# A nanobody against a bacterial cold-shock protein

The starting design was a nanobody that lay across the strands of a bacterial cold-shock protein, gripping it mainly with CDR2 and CDR3. All structures and binding effects here were computed rather than measured, and they may be mistaken.

Target sequence: MQQGTVKWFNEQKGYGFIEPSEGGNDIFVHISAVQQAGMQTLREGQKIGFEPQQDPKTNKTSAGNLQEVA

Starting nanobody: QVQLVESGGGSVQAGGSLRLSCAASGSLDDDYAPGWFRQAPGKEREGVAALIIIRGKTYYADSVKGRFTVSLDNAKNTVYLQMNSLKPEDTALYYCAATKITGMYILNPKDWDYWGQGTQVTVSA

Here is the predicted structure of the unmutated complex.
């Protein structure tokens, strides 16, 4: 489980990017992962827990297992 | 399918400038990210710059931030990399790349689908 900050999220396109707190490249997050975590959207600057996951069909990487940070 | 052809590489002295061009033969609409990567001899390919078209957001490796600028000319379907204040450590084979935004670490070459052949940039001391 990593921590990050939401860099931006576009509700109409259904995706955005998270900046990992430990550094490294920003990671894509899809609205389906947001909804699976019980949220409706993400806001710029929101702190969030995540795990990098690979889509088995495409081998592309997305943030999953999102967790709100108090 | 996107086909990418780079041009503009060459040799330049440290402190000089070069502009790389990448002609794309497919659609680079809002669902795509174009970008630039490079590979020096004996090193792994690394991300240099990327553009997220829908937001107009640009991303740069720390080593080039403030010196390089990525841009897209929609009318010419061409991606540019303006490289200023060049250093010998910028010497590398530079690749244009593009990918559909469906999952990625930005600037991680493994998440990018389409690649050009590369153009050599050599910066002498």
């Amino acid at each position: 489980m990593q921590q990050g900050t939401v860099k931006w999220f576009n509700e109409q396109k259904g995706y955005g990017f998270i900046e990992p707190s430990e550094g490294g490249n920003d990671i894509f997050v899809h609205i389906s992962a947001v909804q699976q975590a019980g949220m409706q959207t993400l806001r710029e600057g929101q702190k969030i827990g995540f795990e990098p996951q690979q889509d088995p069909k495409t081998n592309k990487t997305s943030a999953g297992n999102l967790q709100e940070v108090a | 399918q996107v086909q990418l052809v780079e041009s503009g590489g060459g040799s330049v002295q440290a402190g000089g400038s070069l502009r790389l061009s990448c002609a794309a033969s497919g659609s680079l609409d809002d669902d795509y990210a174009p970008g630039w990567f490079r590979q020096a001899p004996g090193k792994e390919r690394e991300g240099v710059a990327a553009l997220i078209i829908i937001r107009g957001k640009t991303y740069y490796a720390d080593s080039v931030k403030g010196r390089f600028t990525v841009s897209l000319d929609n009318a010419k379907n061409t991606v540019y990399l303006q490289m200023n204040s060049l250093k010998p450590e910028d010497t590398a084979l530079y690749y244009c790349a593009a990918t559909k935004i469906t999952g990625m670490y930005i600037l991680n070459p493994k998440d990018w689908d389409y690649w050009g052949q590369g153009t050599q940039v050599t910066v002498s001391a």

Residues are numbered sequentially along each chain, without an antibody numbering scheme. The nanobody's I52, R55, I101, M104 and I106 covered an aromatic patch formed by target W8, Y15, F17 and F28. The CDR3 backbone made hydrogen bonds to the backbone of target D26, F28 and T61, and the nanobody's D31 and D113 formed salt bridges with target K13 and K60, respectively.

Each round mutated the parent, meaning the best nanobody up to that point, and was judged against it.

## Round 1: I54L

I54, in CDR2, rested against target K13. Relative to the parent, I54L strengthened the predicted association with the target, and it was carried forward.

The leucine still touched K13 and also reached target W8, N10 and Y15, while the nanobody's K110 gained a hydrogen bond to target T61. Leucine branches one carbon farther from the backbone than isoleucine does, which probably brought its methyl groups closer to the aromatic rings.

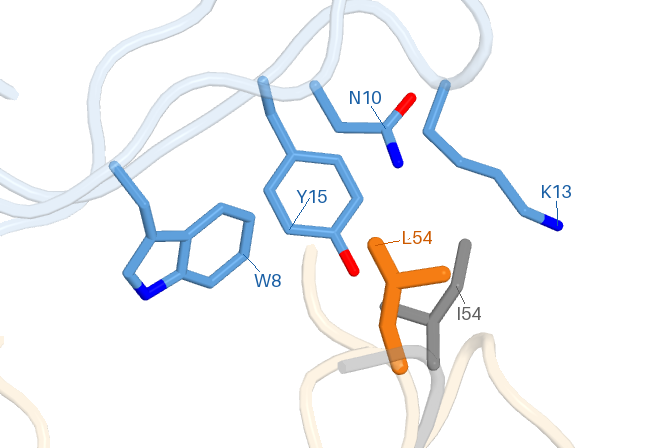
I54L with target W8, N10, K13 and Y15, showing the old side chain in gray, the new one in orange and the target in blue. These views use one predicted model apiece and draw its polar contacts as dashes; some don't hold up in repeat predictions, and the text doesn't count them.

## Round 2: I106T/L107T

In CDR3, I106 lay against target F17 and shared a backbone hydrogen bond with target D26, while L107 only grazed target N25. In the I106T/L107T variant, predicted recognition of the target was much poorer, and the parent stayed.

No reliable binding arrangement emerged. Threonine is smaller and more polar than either original residue, so lost cover over F17 is a plausible cause, although the two mutations cannot be separated.

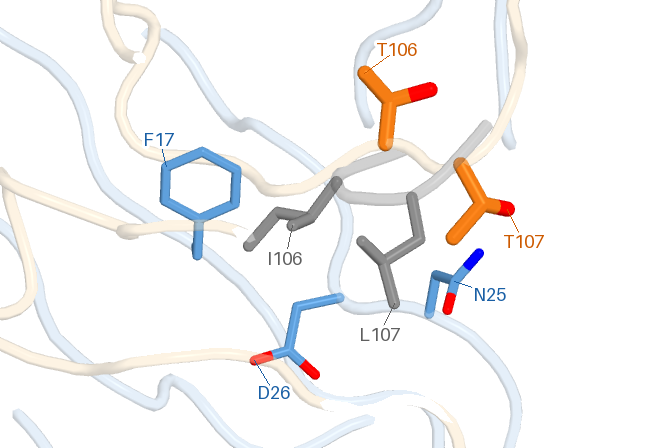
I106T/L107T superimposed on the parent's pose, with target F17, N25 and D26.

## Round 3: L107I

This time L107, with its light touch on target N25, was changed alone. Compared with the parent, L107I was predicted to reduce affinity, so leucine remained.

Both I107 and its neighbor I106 now pressed against N25. The added contact does not explain the decline, though branching next to the backbone may have suited this part of the loop less well.

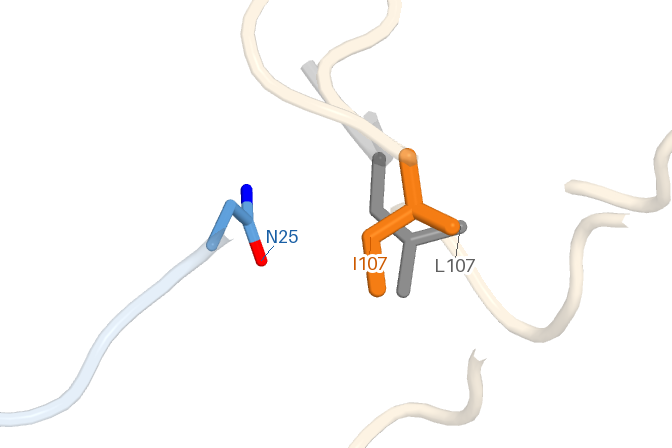
L107I beside target N25.

## Round 4: M104F

M104, in CDR3, lay on target F17, and its backbone was hydrogen-bonded to that of target F28 and T61. Relative to the parent, M104F greatly weakened the modelled association and was discarded.

The variant could not be placed on the target with confidence. Methionine can bend to fit a narrow space, whereas a rigid ring may have crowded the site and kept the backbones from pairing.

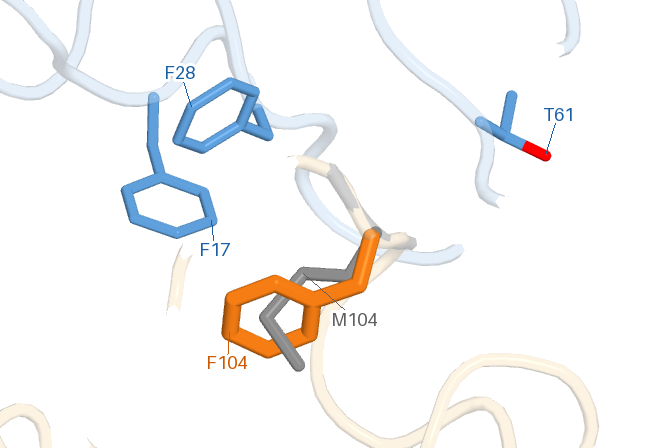
M104F with target F17, F28 and T61.

## Round 5: L54Y

L54, in CDR2, contacted target W8, N10, K13 and Y15. In the L54Y variant, computed recognition was poorer, and the parent was kept.

Tyrosine held all these contacts and added a hydrogen bond to N10, while the nanobody's D111 lost one to target T61. A polar group must give up water to enter an interface, and the new bond may not have repaid that cost.

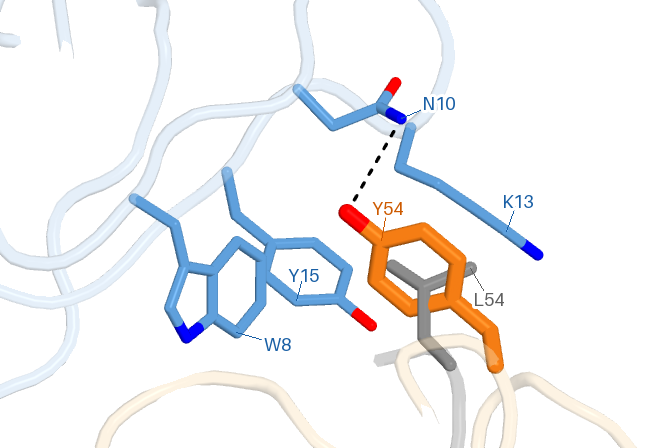
L54Y with target W8, N10, K13 and Y15.

## Round 6: L54F

The same leucine, set against target W8, N10, K13 and Y15, was next replaced by phenylalanine. L54F was predicted to roughly preserve the parent's affinity, and it was not adopted.

The ring touched the same residues, and D111 again lost a hydrogen bond to target T61. Because both aromatic variants shared that loss and the added bulk, tyrosine's hydroxyl is the likelier reason for its poorer result.

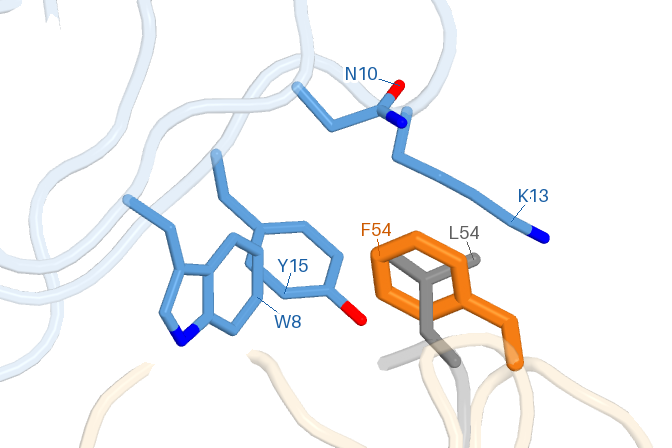
L54F with target W8, N10, K13 and Y15.

## Round 7: D111L

D111, in CDR3, made hydrogen bonds to target T61, including its backbone. Relative to the parent, D111L sharply weakened the predicted association, so aspartate stayed.

No dependable pose was found. Leucine resembles aspartate in shape, but its side chain cannot accept hydrogen bonds. The carboxylate may have secured this end of the interface or helped shape CDR3 itself.

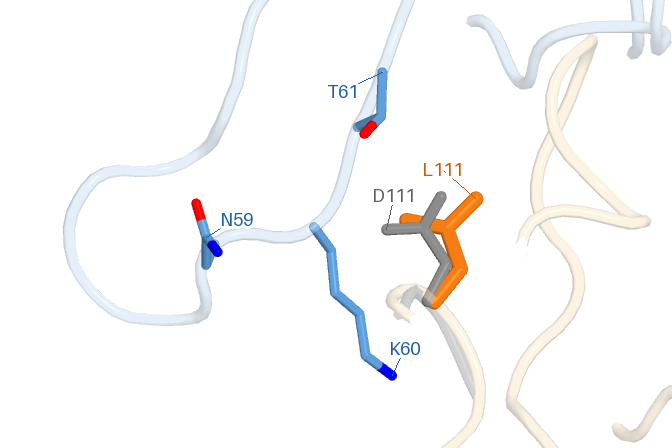
D111L superimposed on the parent's pose, with target N59, K60 and T61.

## Round 8: T102S/W112Y

In CDR3, T102 brushed target F28 and K60, and W112 had no lasting contact with the target. In the T102S/W112Y variant, predicted recognition was better, and both mutations entered the parent.

S102 touched the same residues just as lightly, and Y112 stayed clear of the target. The nanobody's Y105 lost contact with target P52, and K110 lost its hydrogen bonds to target N59 and T61. The contacts therefore do not explain the gain, and neither mutation can be credited alone.

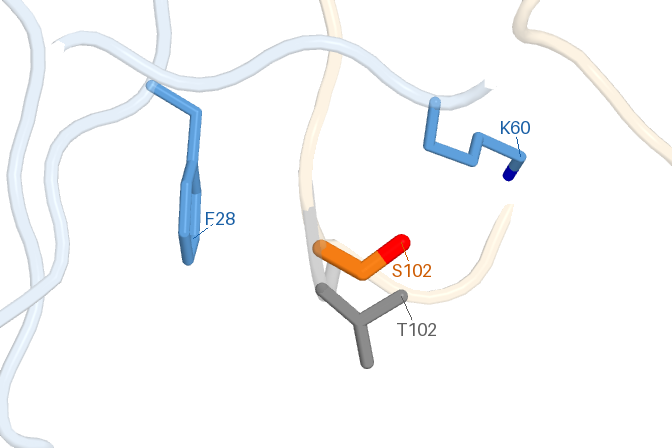
T102S with target F28 and K60.

## Round 9: G56S

G56, in CDR2, made no consistent contact with the target. G56S was predicted to leave affinity about where it was, and the parent kept its glycine.

Serine found no partner on the target either. The loop apparently had room for a small side chain here but gained nothing from it.

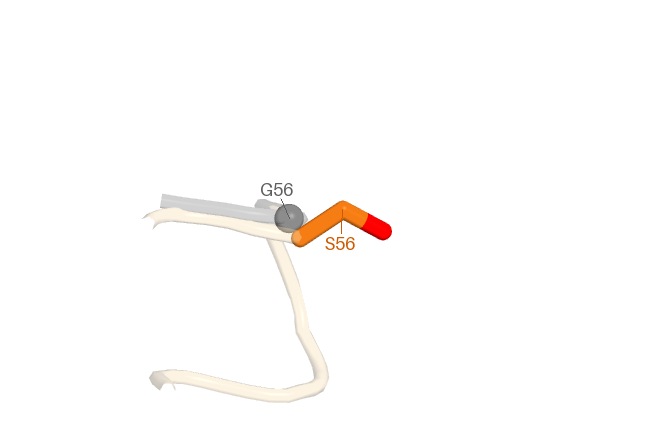
G56S, with no target residue near enough to be drawn.

## Round 10: K57S/I106N

K57, in CDR2, skimmed target W8. I106, in CDR3, lay against target F17 and D26 and made backbone hydrogen bonds to target N25 and D26. Relative to the parent, K57S/I106N greatly weakened the computed association and was dropped.

S57 formed a hydrogen bond to W8, and the nanobody's Y59 gained contact with target K7. N106 kept the backbone bonds but lost the packing against F17 and D26. As in round 2, a polar residue at 106 accompanied a large decline, which suggests a need for a hydrophobic side chain, although both variants carried a second mutation.

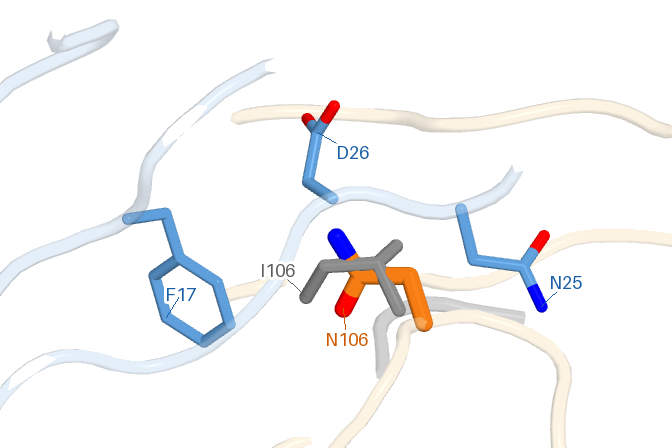
I106N with target F17, N25 and D26.

## Round 11: K110A

K110, in CDR3, no longer had a stable contact with the target. In the K110A variant, predicted recognition was essentially intact, and the parent was unchanged.

Alanine made no steady contact either. The lysine's length and charge seem to have mattered little in this parent, as is common for a residue outside the interface.

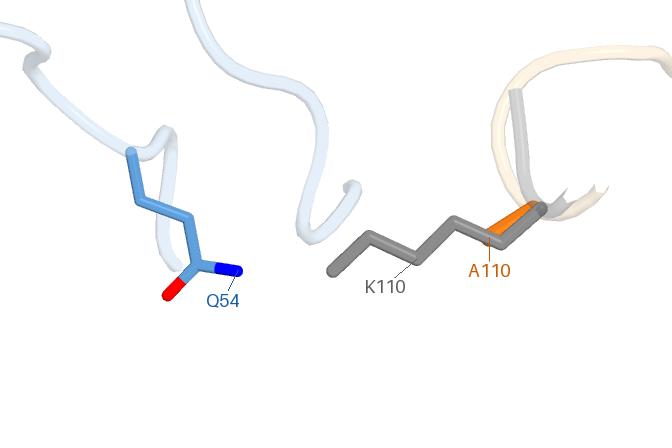
K110A near target Q54.

## Round 12: T99S

T99, in CDR3, made only glancing contact with target K60 in this parent. T99S was predicted to reduce affinity, so threonine was retained.

Serine formed a hydrogen bond to K60, so the contacts do not account for the loss. Threonine's extra methyl group may have helped steady the base of the loop.

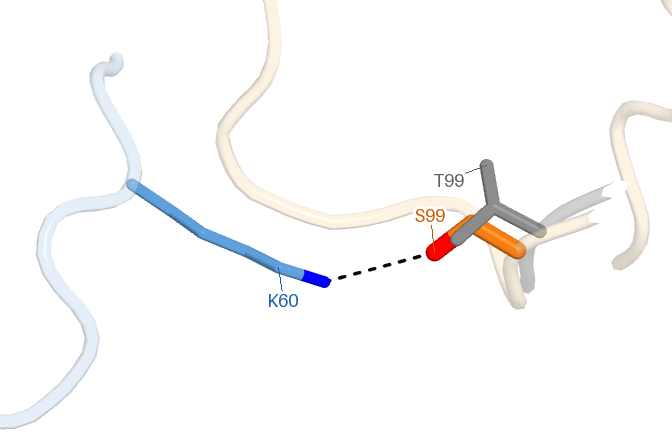
T99S beside target K60.

## Round 13: R55Q/I101R

R55, in CDR2, lay along target W8, and I101, in CDR3, nestled against target Y15, F17 and F28. Relative to the parent, R55Q/I101R severely weakened the modelled association and was not kept.

The variant had no convincing placement on the target. Arginine at 101 would put a long, charged side chain into a site that had held a compact hydrocarbon, and glutamine at 55 would offer W8 less surface. Either could have contributed.

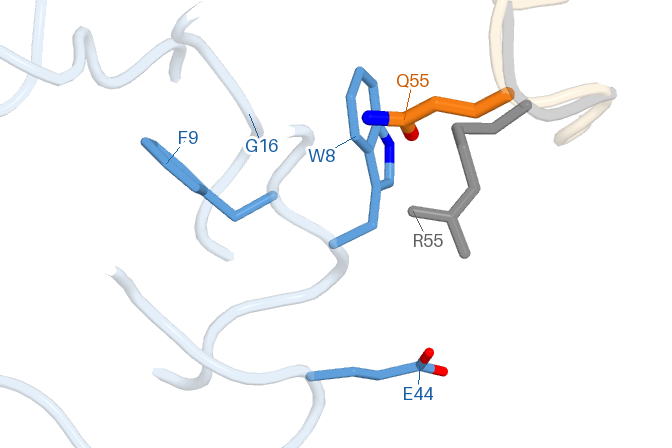
R55Q superimposed on the parent's pose, with target W8, F9, G16 and E44.

## Round 14: K57L

K57, which only skimmed target W8, was now changed alone. In the K57L variant, computed recognition was better, and this became the parent.

Leucine settled against W8, and the nanobody's D31 gained packing with target K13 and a hydrogen bond to target Y15. A branched nonpolar side chain probably covered the indole ring better than a flexible lysine did. Removing a positive charge near target K7 may also have helped.

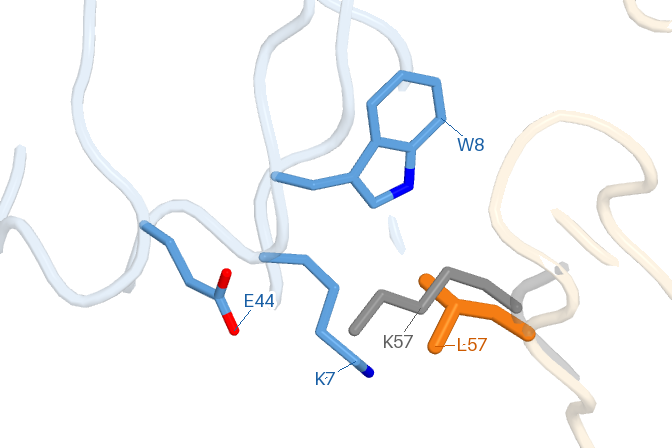
K57L with target K7, W8 and E44.

## Round 15: G103R/Y105R

In CDR3, G103 lay in loose contact with target F28, K60, T61 and S62, while Y105 rested on target N25, I27 and T61. Compared with the parent, G103R/Y105R was predicted to reduce affinity greatly, and it was set aside.

No trustworthy complex was obtained. There may have been no room for arginine at 103, and the tyrosine ring was lost at the same time. Both mutations also added positive charge in the region of target K60, so the cause remains unresolved.

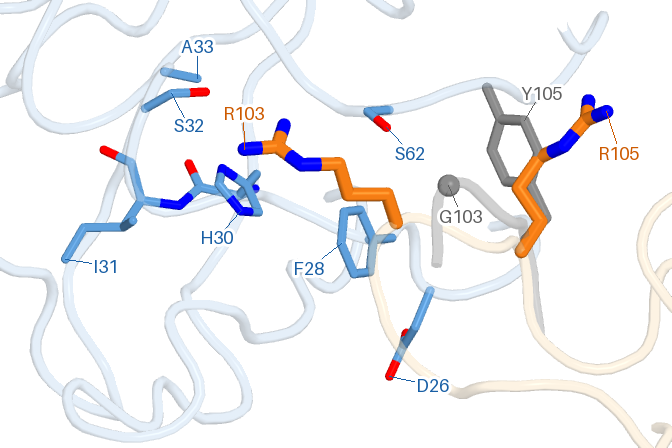
G103R/Y105R superimposed on the parent's pose, with target residues including D26, F28, H30 and S62.

## Round 16: R55G/Y105F

R55 lay along target W8 and, in this parent, formed a salt bridge with target E44. Y105 contacted target N25, I27 and T61. Relative to the parent, R55G/Y105F weakened the predicted association and was not carried forward.

F105 kept the tyrosine's contacts, whereas G55 lost touch with the target, and the nanobody's D31 no longer packed against target K13. This points toward the missing arginine, though neither mutation was tested alone.

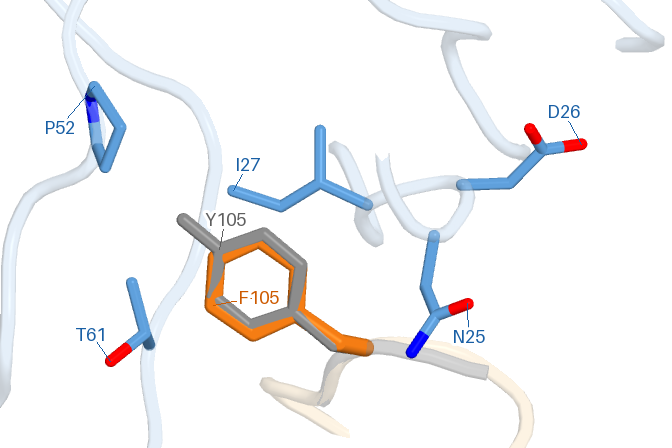
Y105F with target N25, D26, I27, P52 and T61.

## Round 17: R55L/L107P

R55 again started with its contacts to target W8 and E44, and L107 with its slight contact to target N25. In the R55L/L107P variant, predicted recognition was far poorer, and the parent stood.

The binding arrangement could not be modelled reliably. Leucine cannot form the salt bridge, and proline restricts the backbone right beside I106, so it may have disturbed the pairing with target D26. Their separate effects are unknown.

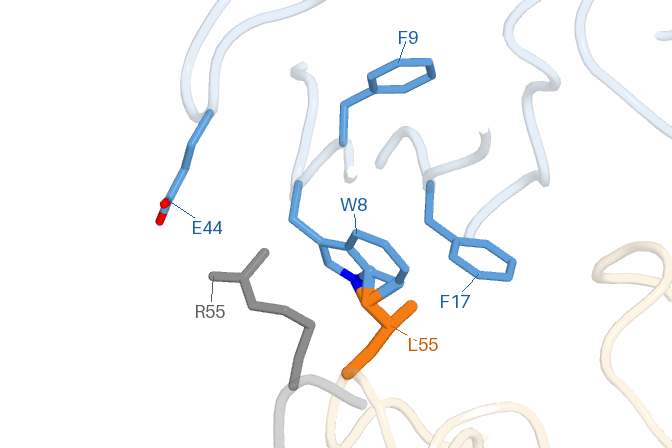
R55L superimposed on the parent's pose, with target W8, F9, F17 and E44.

## The final design

The best design was the round 14 variant, carrying I54L/K57L/T102S/W112Y. It was predicted to bind far better than the starting nanobody, with a confidently modelled interface.

Final nanobody: QVQLVESGGGSVQAGGSLRLSCAASGSLDDDYAPGWFRQAPGKEREGVAALIILRGLTYYADSVKGRFTVSLDNAKNTVYLQMNSLKPEDTALYYCAATKISGMYILNPKDYDYWGQGTQVTVSA

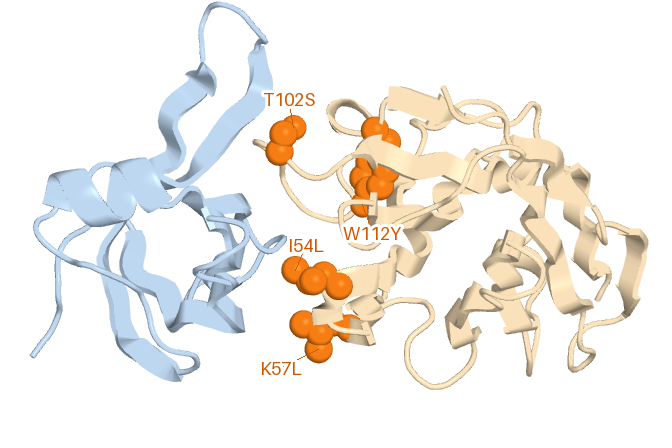
The final complex, with the target in pale blue, the nanobody in pale orange and the side chains that differ from the start as orange spheres.

## What this target wants from a binder

The predictions favor nonpolar cover over the target's aromatic patch. In CDR2, that meant I52 against target W8 and F17, leucine at 57 against W8, and leucine or phenylalanine at 54. In CDR3, it meant I101 and I106 on the patch, a flexible methionine at 104, and an aromatic ring at 105 against target I27. The backbone at 104 and 106 paired with the target's own, and small residues at 102 and 103 appeared to suit that close approach.

Around this core, the predictions favor complementary charges: the nanobody's D31 with target K13, R55 with target E44, and D113 with target K60. Every variant lacking R55 fared worse, though each had another mutation too. They also favor keeping T99, L107 and D111, even though none was a main contact in the final model. Positions 56 and 110 tolerated the small residues tried.

The predictions argue against a rigid ring at 104, tyrosine at 54 and, less certainly, polar or charged residues at 101 and 106 or arginines at 103 and 105. An extra hydrogen bond was no guarantee of progress, since the variants that gained one at 54, 57 or 99 were all predicted to bind less well.